Interviewer: The target is a bacterial DUF4145 domain-containing protein: MLNQPSPDFSLIIKDNEKTAAQALSDGQFVQTYLLVHSLIEALLRHFLQISDEKNISFDKLIQKYRVYLDQMGYTIPTFLDELTQFNRRRNRIVHQLWRKGHSYTNLQAEPAARGAVIMYSLLIEWLETYDPAITQIGFRLDEGI

The starting antibody Fv, numbered sequentially along each chain, is: VH: QVQLVQSGAEVKKPGSSVKVSCKASGGNFILLRFSWVRQAPGQGLEWMGSIYVINGTTNYAQKFQGRVTITADESTSTAYMELSSLRSEDTAVYYCARAYRRRLPHWGQGTLVTVSS VL: DIQMTQSPSSVSASVGDRVTITCRASQGVGKFLNWYQQKPGKAPKLLIYAANILHSGVPSRFSGSGSGTDFTLTISSLQPEDFATYYCQQTFDGSTFGQGTKVEIK

Co-folded model of the target and the binder:
């Protein structure tokens, strides 16, 4: 049985999702990408029941997700390797900000930001199949509200 | 709620093309995904393809690959399906549906396309 | 493309009857299987997604089960409004509908 998240956790997810949707609409693609990356981390930590106090890298979370799926006999989604590239792209964006500035980096980030929203949707689709309660917490950006 | 309103019925000759529109209201159009499904008279449902509005990525059923083109226009909040090289067996009602997390919870009213010589 | 086969093609039943419809996939689709209800002249309505989860507003007499290749839709006590055609849909790889099962009044 999964632990119920605090009300603050659900409000934090909702705040980040609303801000990411607005950032996408406003052409703030760096902001969109970073917010969605944070949402994917929160989603993986929630699903894997990993405390927010535990210092685990994003790459380690991906590895733990793969191990969990294998141990449970669940289907391993093909996009799992794409999550590693997603994290590398986030790192590249952060470095570009101080090297090239926000305006240049933001223009280059548009395809990556749009792809991040798709990645978020794909992860939710797989997790909802095994934990239908996930939408009660939040993780609803792809509802198009 | 997301609402989908489709263009009106059409009569087409064999060999021509048809382009059906699906105007969406409610919700954030760029975050929406659409599927197109057709149904010939007295027959079952047939999935044709889908589009992610956010980046224009499409996926088509093998049967329609090469004849179908699915597009979306953010400025008008409208999705489109174009089917070319029409034949009499393409006579059907064509539905747009909003796809959400691998399911189709919202459907348009349908567009009858009749292909006759 | 993944083939979806429904059985039976039609069911003749009375109000109050238990109705069971099956759907078989040509390869495993996990739990990515939906059920729809369609009445003549109307667009389909989503009933069940992810094999066994009821869509919002769907009466509890509808239930779904299965995983992999074999799936079942059950109507526990048929009501007059349930006479319709039912379709399964796989959404694992692209999408494919079953050919439909017509539930008719006896």
């Amino acid at each position: 049985m999964l632990n119920q998240p605090s009300p603050d956790f659900s409000l934090i997810i909702k705040d980040n999702e609303k801000t990411a949707a607005q950032a996408l609409s406003d052409g703030q693609f760096v902001q969109t990408y970073l917010l969605v990356h944070s949402l994917i981390e929160a989603l993986l930590r929630h699903f894997l029941q990993i405390s927010d106090e535990k210092n685990i890298s994003f790459d380690k979370l991906i590895q733990k997700y793969r191990v969990y799926l294998d141990q449970m006999g669940y289907t391993i989604p093909t996009f799992l390797d794409e999550l590693t590239q997603f994290n590398r792209r986030r790192n590249r964006i952060v470095h570009q900000l101080w090297r090239k500035g926000h305006s240049y980096t933001n223009l280059q980030a548009e395809p990556a930001a749009r792809g991040a929203v798709i990645m978020y949707s794909l992860l939710i689709e797989w997790l909802e199949t095994y934990d239908p309660a996930i939408t009660q917490i939040g993780f609803r950006l792809d509802e198009g509200i | 709620q997301v609402q989908l309103v489709q263009s009106g019925a059409e009569v087409k000759k064999p060999g021509s093309s048809v382009k059906v529109s699906c105007k969406a209201s409610g919700g954030n159009f760029i975050l929406l995904r659409f599927s197109w499904v057709r149904q010939a008279p007295g027959q079952g449902l047939e999935w044709m393809g889908s589009i992610y509005v956010i980046n224009g990525t499409t996926n088509y059923a093998q049967k329609f690959q090469g004849r179908v083109t699915i597009t979306a226009d953010e400025s008008t909040s409208t999705a489109y399906m174009e089917l070319s090289s029409l034949r009499s067996e393409d006579t059907a009602v064509y539905y747009c549906a909003r796809a959400y997390r691998r399911r189709l919870p919202h459907w348009g009213q349908g567009t009858l396309v009749t292909v006759s010589s | 493309d993944i083939q979806m086969t429904q059985s039976p093609s039609s069911v003749s039943a009375s109000v109050g009857d238990r109705v069971t419809i099956t759907c078989r996939a040509s390869q495993g689709v996990g739990k990515f299987l939906n059920w729809y209800q369609q009445k003549p002249g109307k667009a389909p309505k989503l009933l069940i997604y992810a094999a066994n989860i009821l869509h919002s507003g769907v009466p509890s007499r509808f239930s779904g089960s299965g995983s992999g290749t074999d799936f079942t839709l059950t109507i526990s006590s048929l009501q007059p409004e349930d006479f319709a055609t039912y379709y399964c849909q796989q959404t694992f790889d692209g999408s494919t509908f079953g050919q439909g099962t017509k539930v008719e009044i006896k």

Designer: Every structure and outcome here is a computed prediction, not a laboratory measurement.

Interviewer: The first round swaps L to V at heavy-chain position 31. Is it predicted to bind worse?

Designer: Yes, worse. Leucine rests against target L141 and G144, while the shorter valine only grazes target L24. Heavy-chain N28 and R98 lose hydrogen bonds to the backbone of the target's tail, though N28 gains one to target S25.

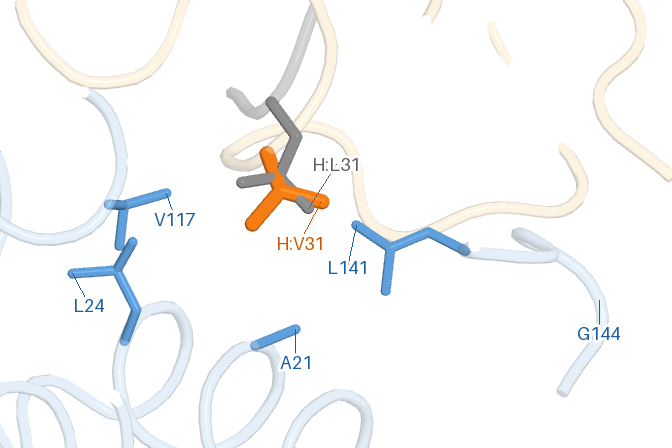
L to V at heavy-chain position 31, old side chain gray and new orange, with target L24, L141 and G144 in blue. Here and below, any dashes link polar atoms that lie close in one sampled model; the text follows the consensus of the predictions, so the two can differ.

Interviewer: After K to R at light-chain position 31, does predicted binding go down?

Designer: No, it goes up, and this becomes the parent for further swaps. Lysine simply touches target T129, whereas arginine hydrogen-bonds to its backbone, which probably anchors the loop better.

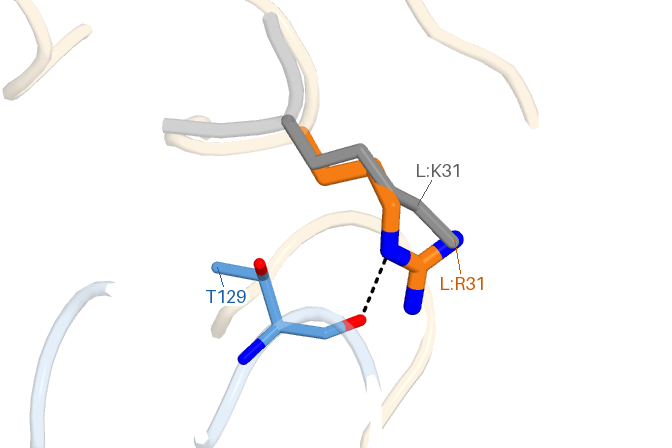
K to R at light-chain position 31, with target T129.

Interviewer: On this parent, would L to V at heavy-chain position 31 give me a better binder?

Designer: No, a far worse one is predicted. The side chain trades target G144 for D142, and the same hydrogen bonds to the tail disappear. Leucine's reach may help position that tail.

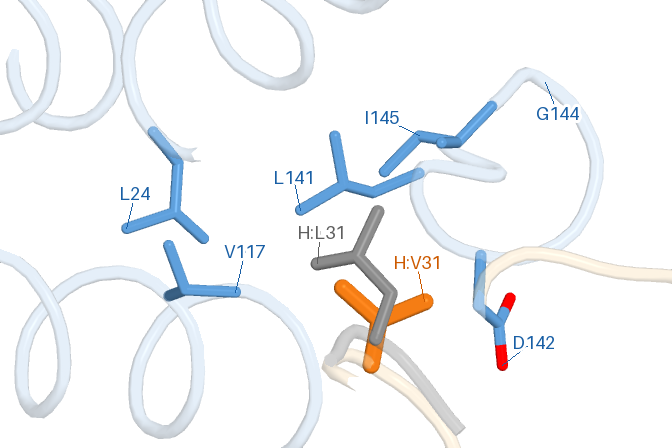
L to V at heavy-chain position 31, with target D142 and G144.

Interviewer: Is R to Y at both heavy-chain positions 33 and 101 going to bind worse?

Designer: Yes, far worse in the prediction. Heavy-chain R33 loses its bonds to target S121 and E125. Heavy-chain Y101 packs broadly but gives up the salt bridge to target D142 and the hydrogen bond to target F139. Either swap could be responsible.

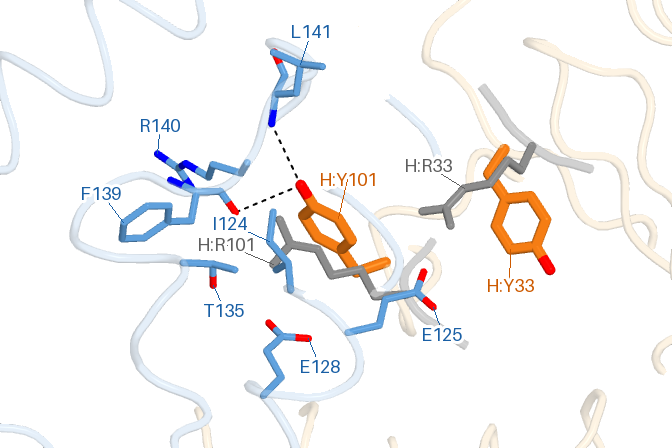
R to Y at heavy-chain positions 33 and 101, with target I124, E125 and R140.

Interviewer: With R to E at heavy-chain position 101, does modelled binding fall?

Designer: Yes, steeply. Glutamate still lies against target I124 and E125, but places a negative charge near target E125 and D142. Repulsion probably replaces attraction.

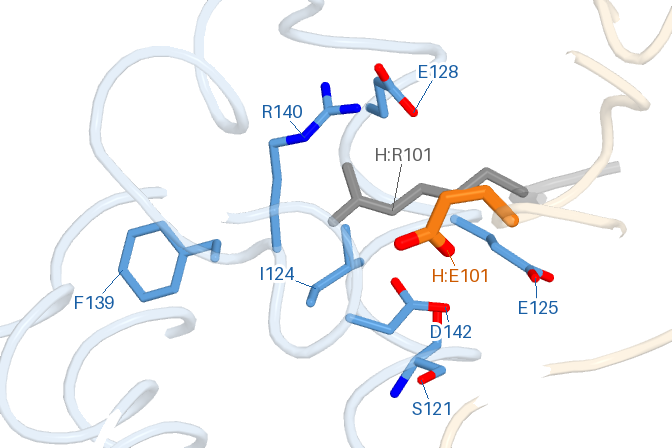
R to E at heavy-chain position 101, with target I124, E125 and D142.

Interviewer: Would ordering F to G at light-chain position 32 get me a better binder?

Designer: No, it is expected to be much worse. The ring lies against target W126 and T129, and glycine has no side chain to replace that packing.

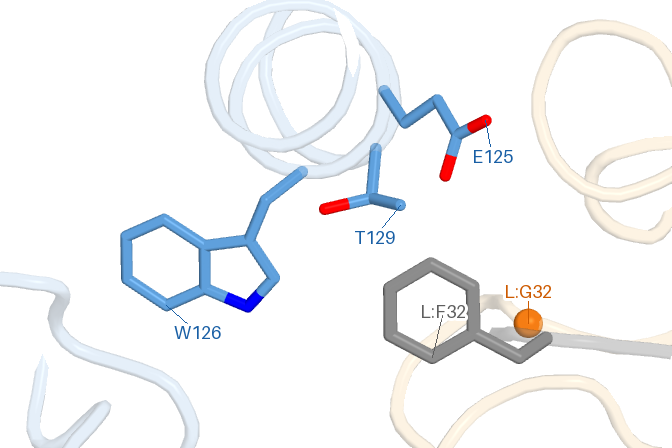
F to G at light-chain position 32, with target W126 and T129.

Interviewer: Is N to D at heavy-chain position 55 predicted to bind worse?

Designer: Yes, worse. Asparagine only brushes target I118, while aspartate packs against it. A charge beside that hydrophobic side chain may be costly, though the contacts don't settle it.

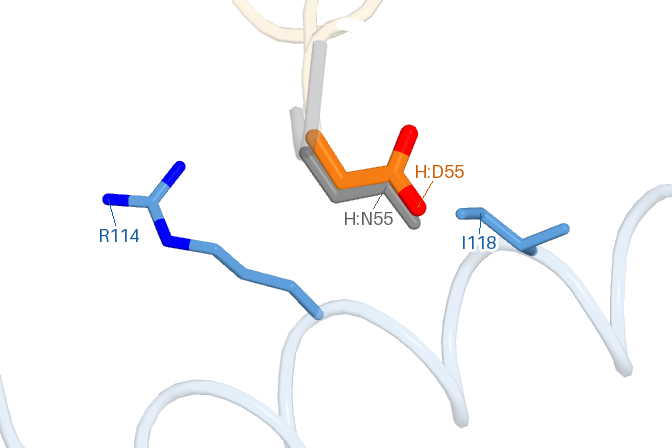
N to D at heavy-chain position 55, with target R114 and I118.

Interviewer: After heavy-chain swaps R to A at position 33 and R to L at position 101, does predicted binding drop?

Designer: Yes, it drops. Alanine loses the bonds to target S121 and E125. Leucine keeps the packing on target I124 and E125 without arginine's polar bonds. This round alone cannot separate their effects.

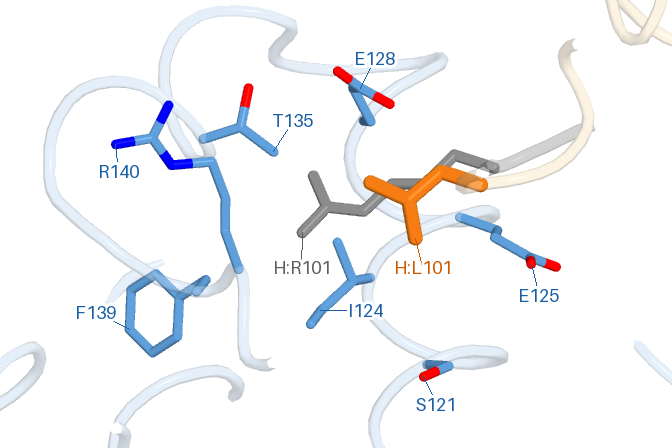
R to L at heavy-chain position 101, with target I124 and E125.

Interviewer: Would R to T at heavy-chain position 33, alone, make a better binder?

Designer: No, a worse one, as modelled. Threonine makes no lasting contact, which suggests that arginine's hydrogen bond to target S121 and salt bridge to target E125 matter.

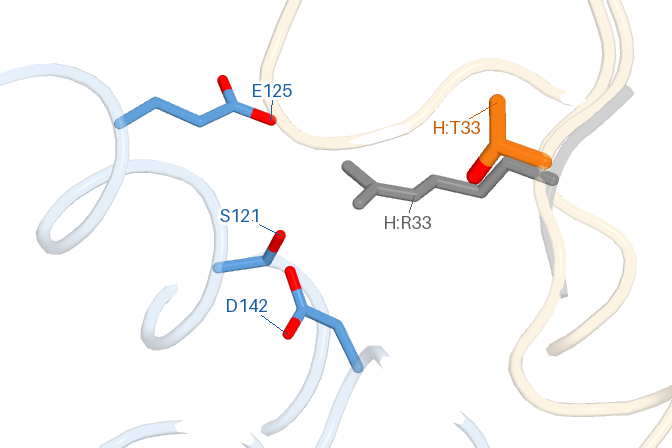
R to T at heavy-chain position 33, with target S121 and E125.

Interviewer: Is G to R at heavy-chain position 27 expected to bind worse?

Designer: No, about equally, so the parent stays. A glancing contact with target G144 becomes fuller packing, but the new charge finds no partner.

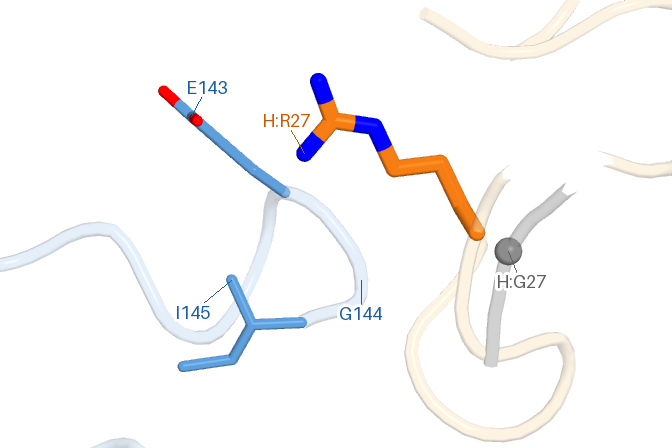
G to R at heavy-chain position 27, with target E143, G144 and I145.

Interviewer: After F to Y at light-chain position 32, does computed binding go down?

Designer: Yes, it goes down. Tyrosine keeps contact with target T129 but loses target W126. Perhaps accommodating the hydroxyl shifts the ring.

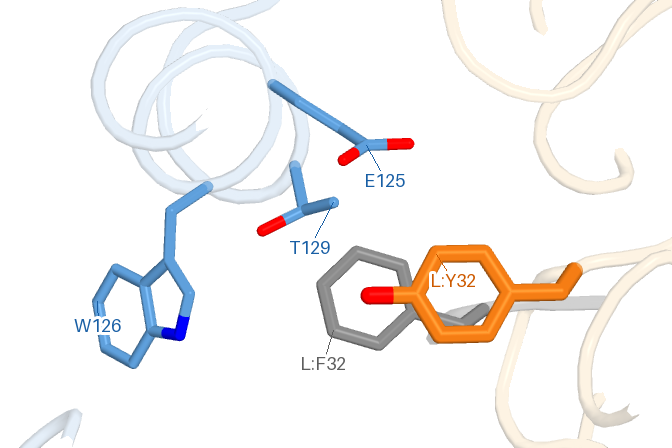
F to Y at light-chain position 32, with target W126 and T129.

Interviewer: Would G to P at light-chain position 30 give me a better binder?

Designer: Yes, a better one is predicted, and it becomes the parent. Glycine has no stable contact, whereas proline sits against target T75. Its ring may also stiffen the loop carrying light-chain R31 and F32.

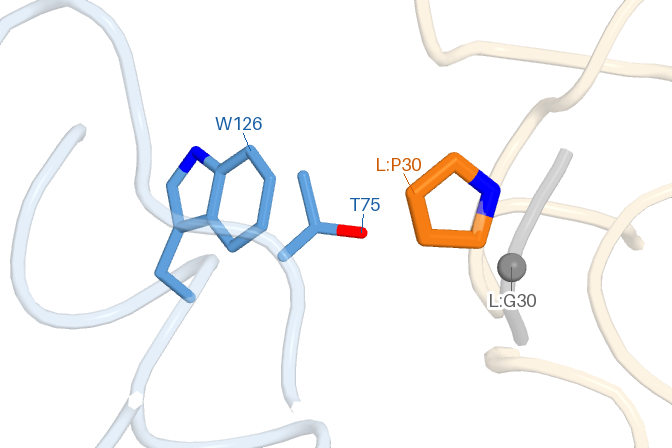
G to P at light-chain position 30, with target T75 and W126.

Interviewer: Is R to L at heavy-chain position 101, alone, going to bind worse?

Designer: No, about equally in the prediction, so the parent stays. Packing on target I124 and E125 survives, while bonds to target E128, D142 and F139 go. Heavy-chain R98 gains a salt bridge to target D142, and heavy-chain I30 and I54 meet target L24, possibly compensating.

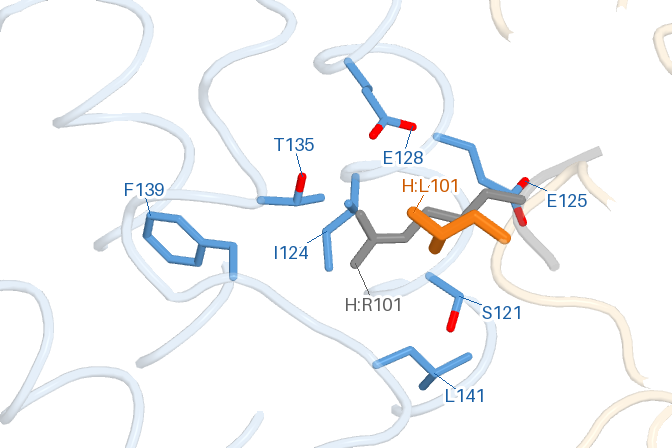
R to L at heavy-chain position 101, with target I124, E125 and E128.

Interviewer: With F to I at light-chain position 32, does predicted binding fall?

Designer: Yes, a long way. Isoleucine touches target T129 but misses W126. Light-chain F92 also loses target W126, and light-chain R31 loses its hydrogen bond, so the flat ring seems to support its neighbours.

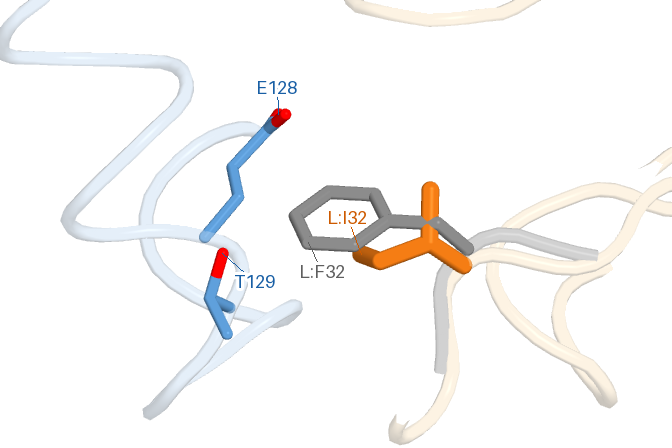
F to I at light-chain position 32, the old binder overlaid on the new pose, with target E128 and T129.

Interviewer: Would heavy-chain swaps I to V at position 54 and R to L at position 101 make a better binder?

Designer: Yes, better as modelled, and both carry forward. Valine keeps isoleucine's contacts with target R114, V117 and I118, and leucine keeps target I124 and E125. Heavy-chain L31 moves from target G144 to L141 and D142. Since the leucine swap alone is neutral, valine appears to help, by itself or in combination, though its contacts don't show why.

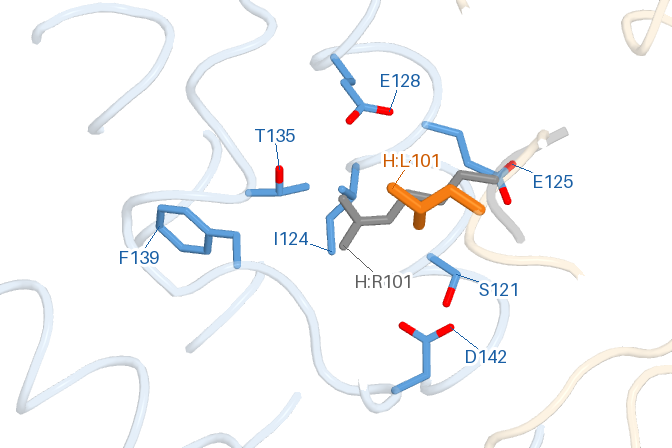
R to L at heavy-chain position 101, with target I124, E125 and D142.

Interviewer: Is L to N at heavy-chain position 101 predicted to bind worse?

Designer: No, about equally, and leucine stays. Asparagine still touches target E125 and exchanges packing on target I124 for a hydrogen bond to target E128, apparently an even trade.

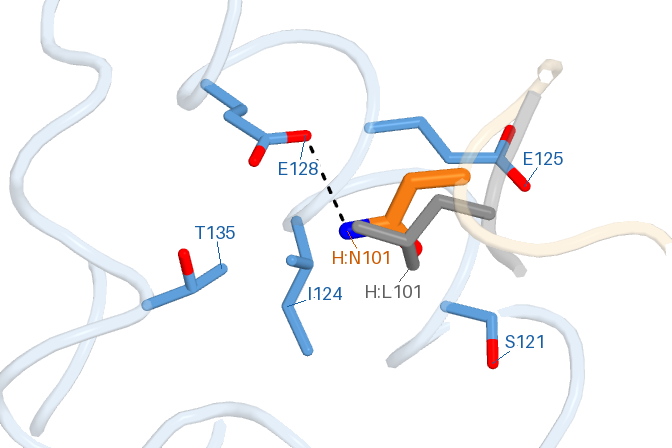
L to N at heavy-chain position 101, with target I124, E125 and E128.

Interviewer: After heavy-chain swaps N to E at position 55 and Y to W at position 100, does expected binding go down?

Designer: Yes, sharply. Glutamate keeps target R114, adding contact with target I118 and a hydrogen bond to target G115. Tryptophan trades tyrosine's packing along target D142 to G144 for contact with target R140 and a hydrogen bond to D142. Either the added charge or the lost packing could be to blame.

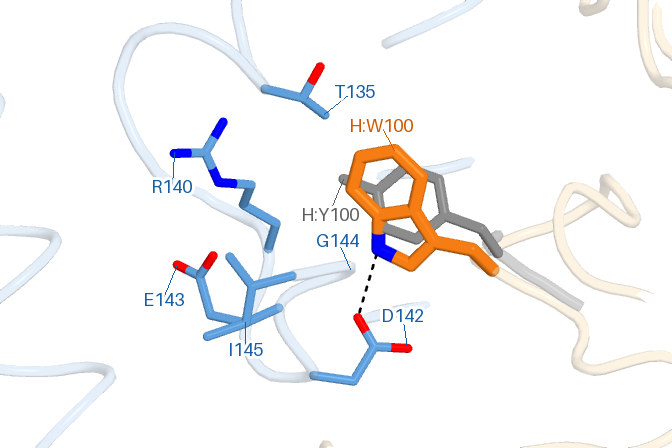
Y to W at heavy-chain position 100, with target R140, D142, E143 and G144.

Interviewer: Which design comes out best?

Designer: The one with light-chain P30 and R31 and heavy-chain V54 and L101. Its interface is modelled with confidence, and it is predicted to bind far better than the start: VH: QVQLVQSGAEVKKPGSSVKVSCKASGGNFILLRFSWVRQAPGQGLEWMGSIYVVNGTTNYAQKFQGRVTITADESTSTAYMELSSLRSEDTAVYYCARAYLRRLPHWGQGTLVTVSS VL: DIQMTQSPSSVSASVGDRVTITCRASQGVPRFLNWYQQKPGKAPKLLIYAANILHSGVPSRFSGSGSGTDFTLTISSLQPEDFATYYCQQTFDGSTFGQGTKVEIK

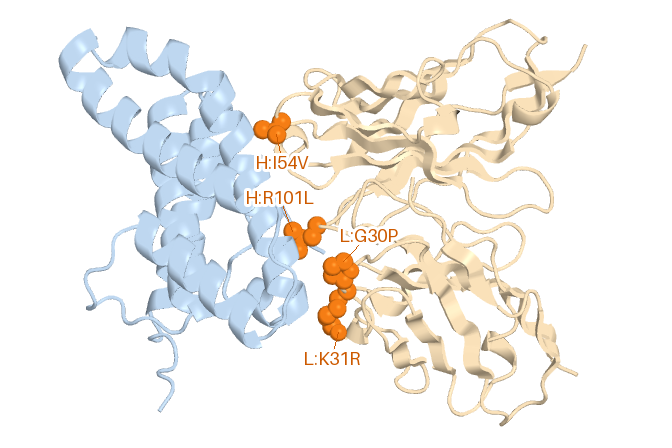
The final complex, target pale blue and binder pale orange, with changed side chains as orange spheres.

Interviewer: What does this target want from a binder?

Designer: Around target T75, W126 and T129, the predictions favor light-chain proline at 30 for packing, arginine at 31 for a hydrogen bond, and phenylalanine at 32, where glycine, isoleucine and even tyrosine do worse.

Acidic target E125, E128 and D142 suit positive partners. Heavy-chain R33 is worth keeping, and heavy-chain R98, R102 and R103 form salt bridges, though no swap tests them. Heavy-chain position 101 accepts arginine, leucine or asparagine.

Hydrophobic heavy-chain V54 suits target V117 and I118, while heavy-chain L31 and Y100 hold the target's tail. On the heavy chain, the predictions argue against valine at 31, aspartate at 55 and glutamate at 101.